Designing a minibinder against Legionella serine/threonine-protein kinase B

The target is serine/threonine-protein kinase B from Legionella.

Target sequence: MRSCLFLSLVSISTAIYSQQFSNPLDVDKFEKTGICEACDLSNDFYLFTNKNGAINLSYSNLNRSSLSIWGNHQLSKFNRIMATEFSLGAADFSYSDFSFANLKKARMNHCNFTSSDFSGANLSGASLAGANLYNAKITQEQLKSLSSFCNAILPDGKIGSCNFTHS

Starting binder sequence: DEKLLEHKRKIKQVWDESQDLQVEVKEKYGLSDEKRQGVIVKFKKEVDKDISLSLEEIRAAMQKVIDEAVEKRLKELQ

Predicted complex (target, then binder):
């Protein structure tokens, strides 16, 4: 009957790094500054009102979260985030680092990703519909793994095709 | 705390559903990005008054704030 206590002690040790989306200090810091490295921001809705400034969420857990955001956030760092089913609001993320991010099934429609780096990112099932990927570092294999790039500007400047026979 | 988590999940779902409409409203009516984000601020304040709201009530709140923003913009455009 005391195995739950042992698991609680182990969970406390790991919770500092990955356990819950609701560390209030991390959430408050992120919402005020846009900076929260290796934070647990999962499973929550973030309303970000600053219109300018680089975001830094490197190594953070954003699984199943949403970021309502607008404006100019060039040179942001999203490298190595855990971001399955993450939803990103339409803003300017040009020249930003998404390398090695897990963005499986993420929704990143209408974002500006000009010259951004997706090297090593998992984009399986993600949507980039209407996004600007001009000069983005993204492979053909990554593009083929997307659920949509309908009306996106592709890395070479061509417009992404849509499936007009299905919704 | 389970209720709060469910409330946050419902907000995410409704916000995700509204994304394409938000972009359409911006393009069709010329709503600035700042005003569009202000619509979401108003939505969040309204739904956070009661964390027991149903998914449909939260959807209605989103539709209401979007409709109000469009109506206001149409009056500005004459």
């Amino acid at each position: 009957m005391r195995s739950c206590l042992f698991l609680s002690l182990v969970s406390i040790s790991t919770a500092i790094y990955s356990q819950q989306f609701s560390n209030p200090l991390d959430v408050d810091k992120f919402e005020k500054t846009g900076i929260c490295e290796a934070c647990d921001l999962s499973n929550d809705f973030y309303l970000f009102t600053n219109k300018n400034g680089a975001i830094n969420l490197s190594y953070s857990n954003l699984n199943r979260s949403s970021l309502s955001i607008w404006g100019n956030h060039q040179l942001s760092k999203f490298n190595r985030i855990m971001a399955t089913e993450f939803s990103l609001g339409a803003a300017d993320f040009s020249y930003s680092d998404f390398s090695f991010a897990n963005l499986k099934k993420a929704r990143m429609n209408h974002c500006n990703f000009t010259s951004s780096d997706f090297s090593g990112a998992n984009l399986s099932g993600a949507s980039l519909a209407g996004a600007n990927l001009y000069n983005a570092k993204i492979t053909q294999e990554q593009l083929k793994s997307l659920s949509s790039f309908c009306n996106a500007i592709l890395p070479d400047g061509k417009i992404g095709s849509c499936n007009f026979t299905h919704s | 705390d389970e209720k709060l988590l469910e409330h946050k999940r419902k907000i995410k779902q409704v916000w995700d559903e509204s994304q394409d409409l938000q972009v359409e409203v911006k393009e069709k009516y010329g709503l600035s990005d700042e005003k569009r984000q202000g619509v979401i601020v108003k939505f969040k304040k309204e739904v956070d008054k009661d964390i027991s709201l149903s998914l449909e009530e939260i959807r209605a709140a989103m539709q209401k704030v979007i409709d109000e923003a469009v109506e206001k913009r149409l009056k500005e455009l004459q």

All structures and binding outcomes here are computed predictions, and none comes from an experiment.

What does K12R do in the binder's first helix? The mutant comes out about level with the starting design in the prediction. Lys12 hydrogen-bonds to the target's Ser66 and Ser87 and the backbone of Ser65 and Glu85. Arginine bonds instead to the backbone of Arg64 and lies along Arg64, Ser65 and Ser66, apparently an even trade between long, positive side chains. The starting design remains the reference.

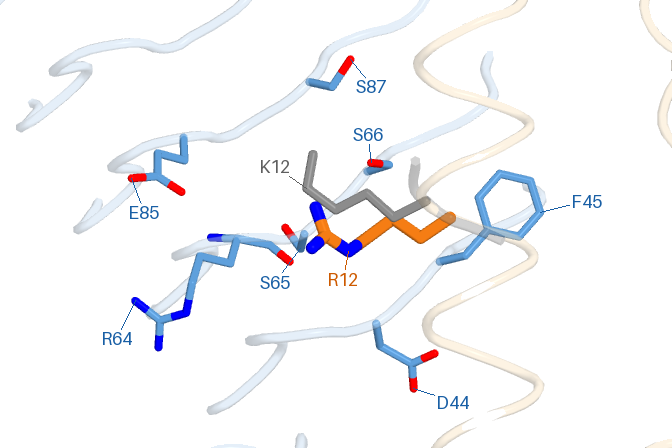
K12R near the target's Arg64, Ser65 and Ser66, with the old side chain gray, the new one orange and target residues blue. The close-ups each come from a single predicted structure, whose polar contacts are dashed; the description keeps to bonds found in a majority of the models.

How does W15M/Q37M fare, with a replacement in each helix? It comes out far behind in the prediction. Trp15 spreads over the target's Phe45, Ser66, Leu67, Ser68, Ser87 and Gly89, whereas methionine reaches only Phe45. Met37 gives up glutamine's hydrogen bonds to the target's Phe48 and Ser68 and touches Thr49 and Trp70. Losing the broad ring is a plausible cause, but this mutant cannot separate the replacements.

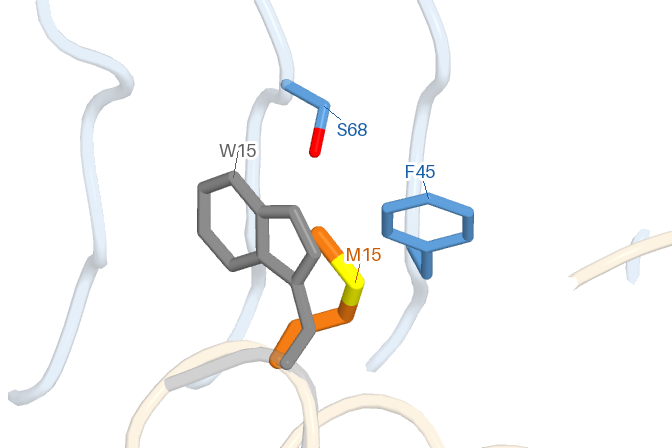
W15M beside the target's Phe45 and Ser68, with the old binder laid onto the new pose.

What follows from K8H in the first helix? The prediction is essentially unchanged, and the reference stays. Lys8 forms a salt bridge with the target's Asp44, while histidine hydrogen-bonds to Asp44 and the backbone of Asn43. This suggests that a polar partner can serve here without a full positive charge.

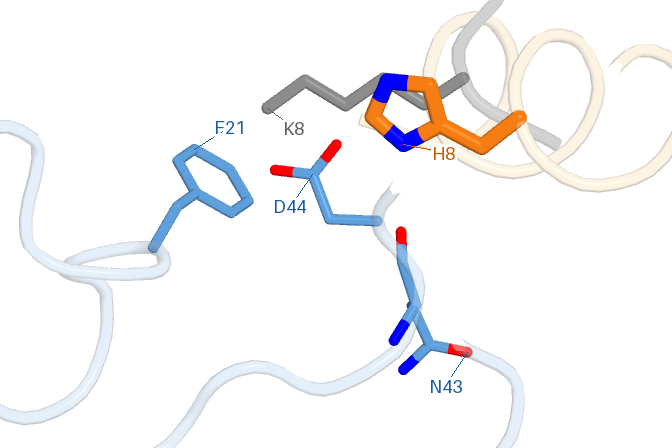
K8H with the target's Phe21, Asn43 and Asp44.

Where does K12R/Q37M land? It comes out ahead in the prediction and becomes the reference. Arg12 again lies along the target's Arg64, Ser65 and Ser66. Met37 exchanges glutamine's hydrogen bonds for contact with the target's Leu47, Thr49, Ile69 and Trp70. Since K12R alone makes little difference, the gain points to Q37M, at least alongside Arg12. A flexible, nonpolar chain probably suits this largely hydrophobic patch.

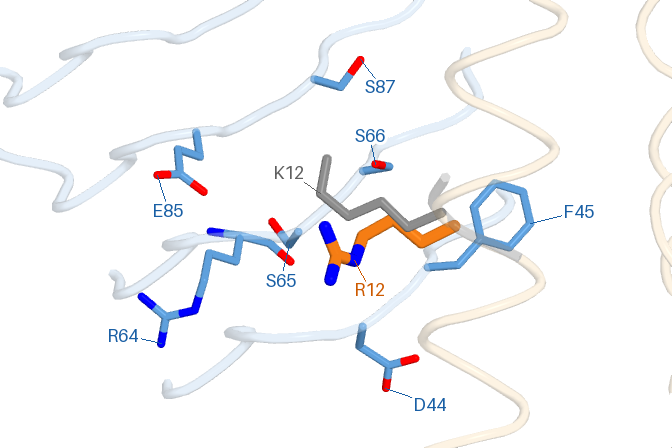
K12R among the target's Arg64, Ser65, Ser66, Glu85 and Ser87.

What happens with W15F? In the prediction it falls far behind the reference. Phenylalanine still meets the target's Phe45, Ser66 and Ser68, but loses Leu67, Ser87 and Gly89, along with tryptophan's hydrogen bond to Ser68. Aromatic character alone seems insufficient: the site appears to favor the wider indole ring, which can also donate a hydrogen bond.

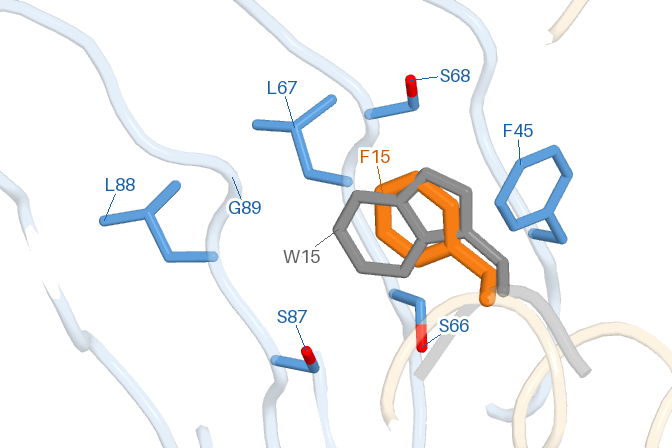
W15F against the target's Phe45, Ser66, Leu67, Ser68, Ser87 and Gly89.

How does I40W perform in the second helix? This mutant comes out behind by a wide margin in the prediction. Ile40 rests against the target's Leu47. Tryptophan keeps that contact and adds the target's Trp70, which the binder's Glu34 stops touching. The contacts do not explain so large a loss, though the bulky ring may fit poorly.

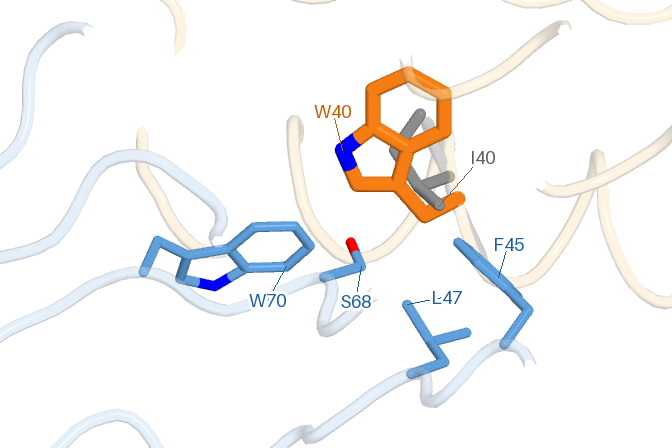
I40W near the target's Phe45, Leu47, Ser68 and Trp70.

What is the effect of V23I in the first helix? The prediction puts it ahead, making it the new reference. Valine and isoleucine both touch the target's His110, and the binder's Arg36 gains a hydrogen bond to the backbone of the target's Ala90. The extra carbon may fill the space beside these loops more snugly, although the contacts leave the cause uncertain.

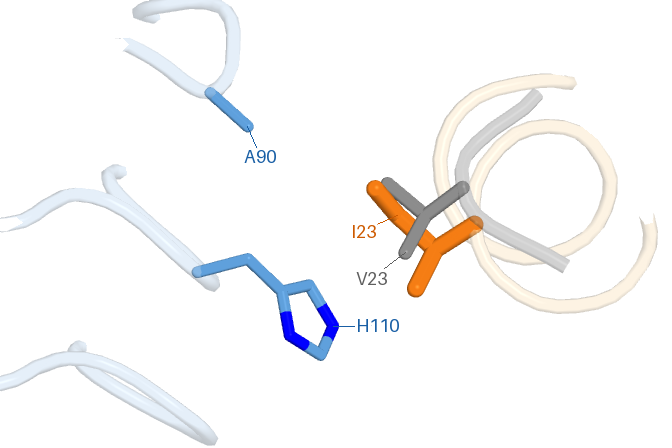
V23I beside the target's Ala90 and His110.

How does M37K compare? It comes out behind in the prediction. Lysine retains the target's Thr49 and Trp70 but no longer reaches Leu47 or Ile69. It is long and flexible like methionine, but its charged tip is probably less welcome among these nonpolar side chains.

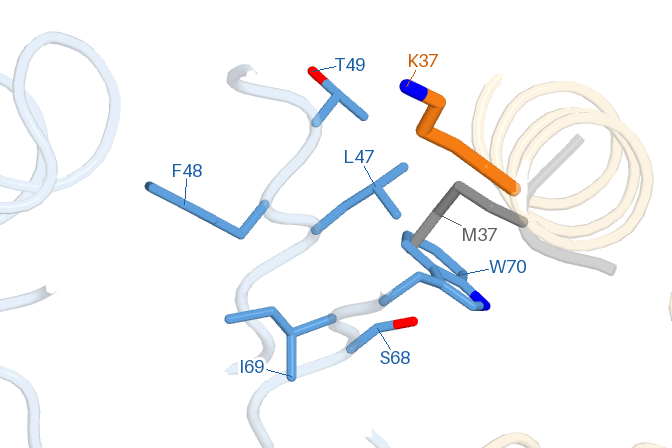
M37K among the target's Leu47, Thr49, Ile69 and Trp70.

What comes of W15F/K44L? It ends up far behind in the prediction, with no reliable placement on the target. In the reference, Trp15 covers its broad patch and the binder's Lys44 leans on the target's Phe45 and Leu47. The new contacts cannot be trusted. W15F is already costly alone, so the effect of K44L remains unknown.

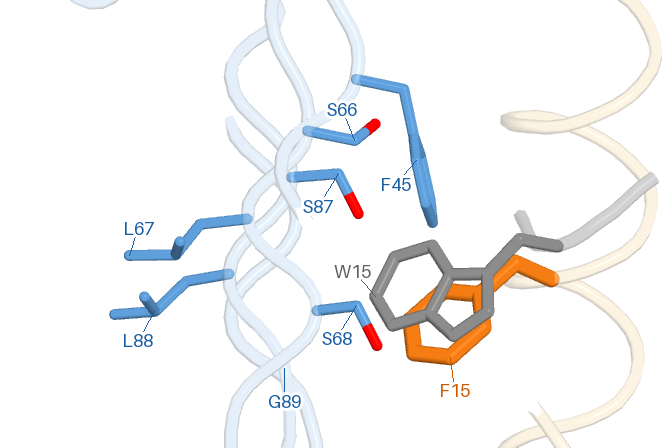
W15F with the target's Phe45, Ser66, Leu67, Ser68, Ser87 and Gly89.

What does L5A do near the start of the first helix? It comes out roughly even in the prediction and is not carried forward. Alanine touches the target's Phe21 just as leucine does, so the larger side chain appears to add little.

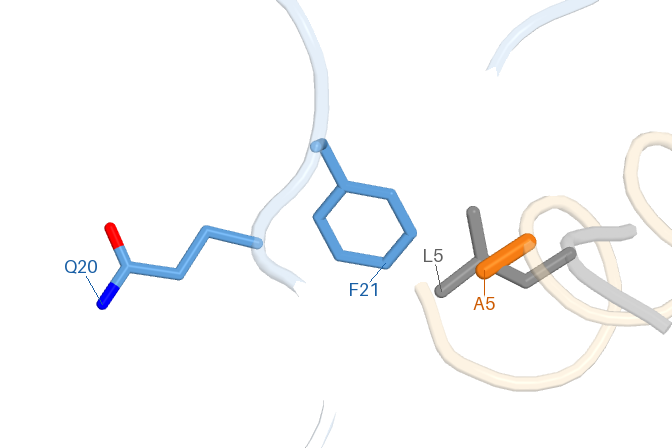
L5A next to the target's Gln20 and Phe21.

Where does M37L stand? The prediction places it behind the reference. Like lysine, leucine keeps the target's Thr49 and Trp70 while losing Leu47 and Ile69. Because leucine is nonpolar, hydrophobicity cannot be the whole explanation at this position. Methionine's unbranched shape and reach probably matter too.

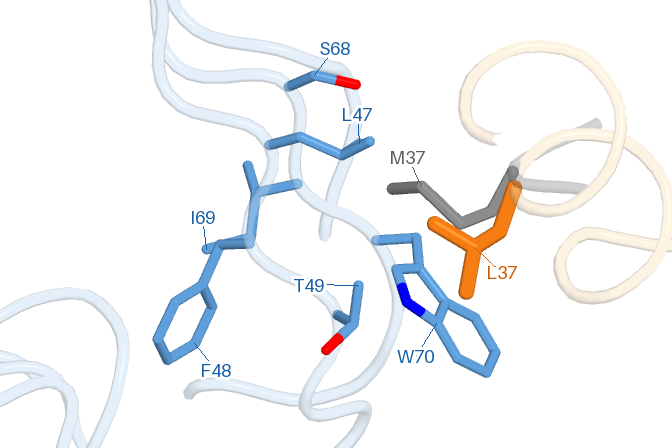
M37L among the target's Leu47, Thr49, Ile69 and Trp70.

How does R36M fare in the second helix? It comes out ahead in the prediction and takes over as the reference. Arginine's hydrogen bond to the backbone of the target's Ala90 gives way to methionine lying against Trp70. The binder's Gln22 also reaches that ring, and its Gln19 bonds to the target's Arg107 and the backbone of Leu88. Nonpolar cover for Trp70 may be worth more than the lost bond. Met37 meanwhile slips away from the target's Leu47 and Ile69, so those contacts seem dispensable here.

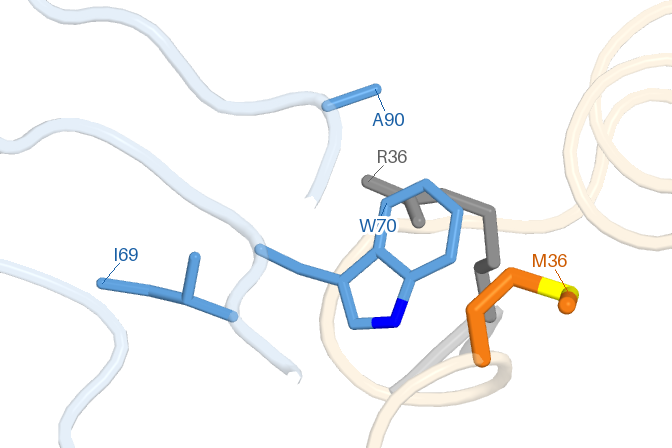
R36M near the target's Ile69, Trp70 and Ala90.

What happens with D16A in the first helix? The mutant falls behind in the prediction. Asp16 hydrogen-bonds to the target's Ser66 and Ser87, whereas alanine offers only a backbone bond to Arg107. The neighboring Arg12 also loses its bond to the target's Ser66. The carboxylate likely anchors a small polar network that a methyl group cannot sustain.

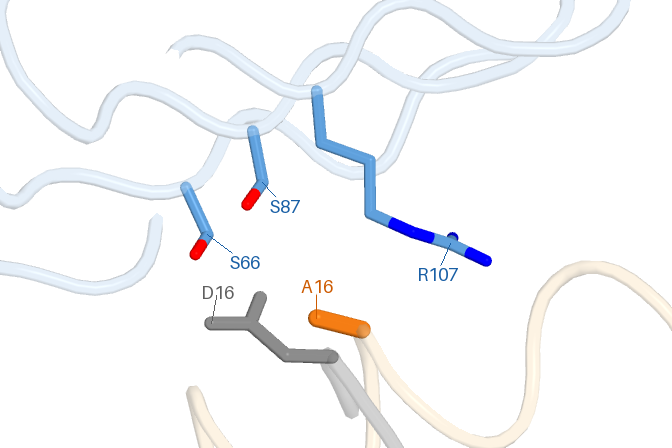
D16A with the target's Ser66, Ser87 and Arg107.

What is the result of I11V/W15F? It comes out well behind in the prediction, a large loss. Val11 keeps isoleucine's contact with the target's Phe45. Phe15 touches the target's Phe45, Ser66, Leu67 and Ser68, but again misses Ser87, Gly89 and the hydrogen bond to Ser68. W15F could account for the drop, leaving I11V unjudged.

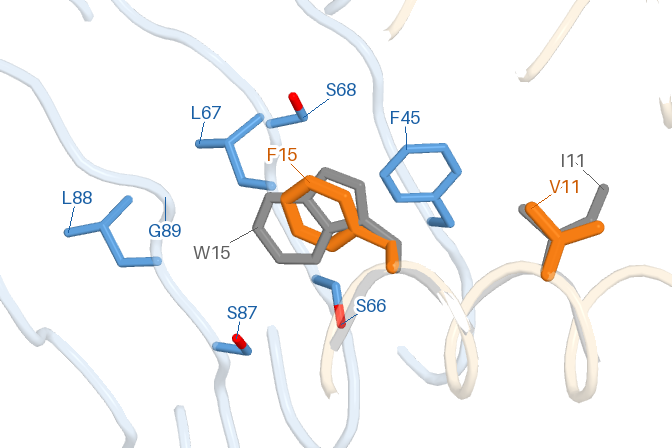
I11V/W15F against the target's Phe45, Ser66, Leu67, Ser68, Ser87 and Gly89.

How does E6N/R12D perform? In the prediction it lands far behind. Neither glutamate nor asparagine at binder position 6 makes lasting contact with the target. Asp12 keeps a hydrogen bond to the target's Ser66, but loses arginine's bonds to the backbone of Arg64 and Glu85 and its contact along Arg64, Ser65 and Ser66. A short, negative side chain cannot donate those bonds and may be repelled by the target's Asp44 and Glu85. R12D is thus the likelier cause, though it is not tested alone.

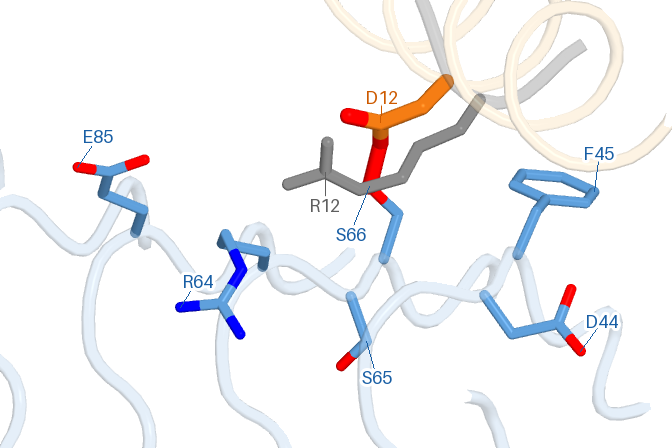
R12D near the target's Asp44, Arg64, Ser65, Ser66 and Glu85.

The best design overall is K12R/V23I/R36M/Q37M. It comes out far ahead of the starting design in the prediction, and its interface is modelled with confidence.

Final binder sequence: DEKLLEHKRKIRQVWDESQDLQIEVKEKYGLSDEKMMGVIVKFKKEVDKDISLSLEEIRAAMQKVIDEAVEKRLKELQ

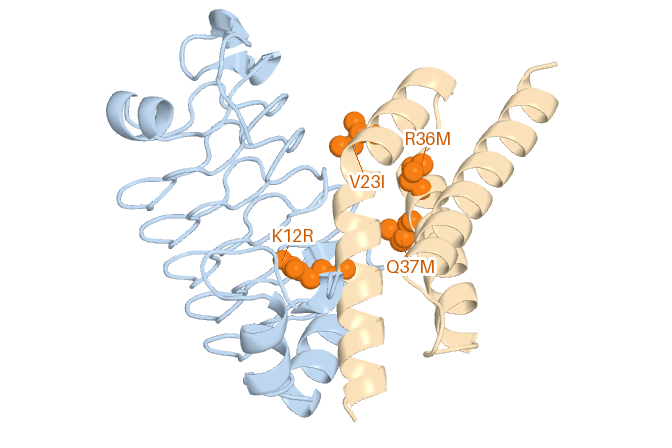
The whole final complex, with the target pale blue, the binder pale orange and the side chains that differ from the start as orange spheres.

What does this target want from a binder? The predictions favor, above all, tryptophan at binder position 15, spanning the target's strand surface around Phe45 and Ser68. Every mutant with phenylalanine or methionine there falls far behind. Beside it, they favor a long, positive residue at position 12 to engage the target's backbone around Arg64 and Glu85, and aspartate at 16 to pair with the target's Ser66 and Ser87.

In the second helix, the predictions favor methionine at positions 36 and 37, against the target's Trp70, and isoleucine over tryptophan at 40, against Leu47. Isoleucine is preferred to valine at binder position 23, next to the target's His110. Positions 5 and 8 appear more tolerant, accepting alanine and histidine respectively. The changes to avoid, as modelled, are shrinking Trp15, removing the carboxylate of Asp16, putting lysine or leucine at 37, placing tryptophan at 40 and, probably, making position 12 acidic.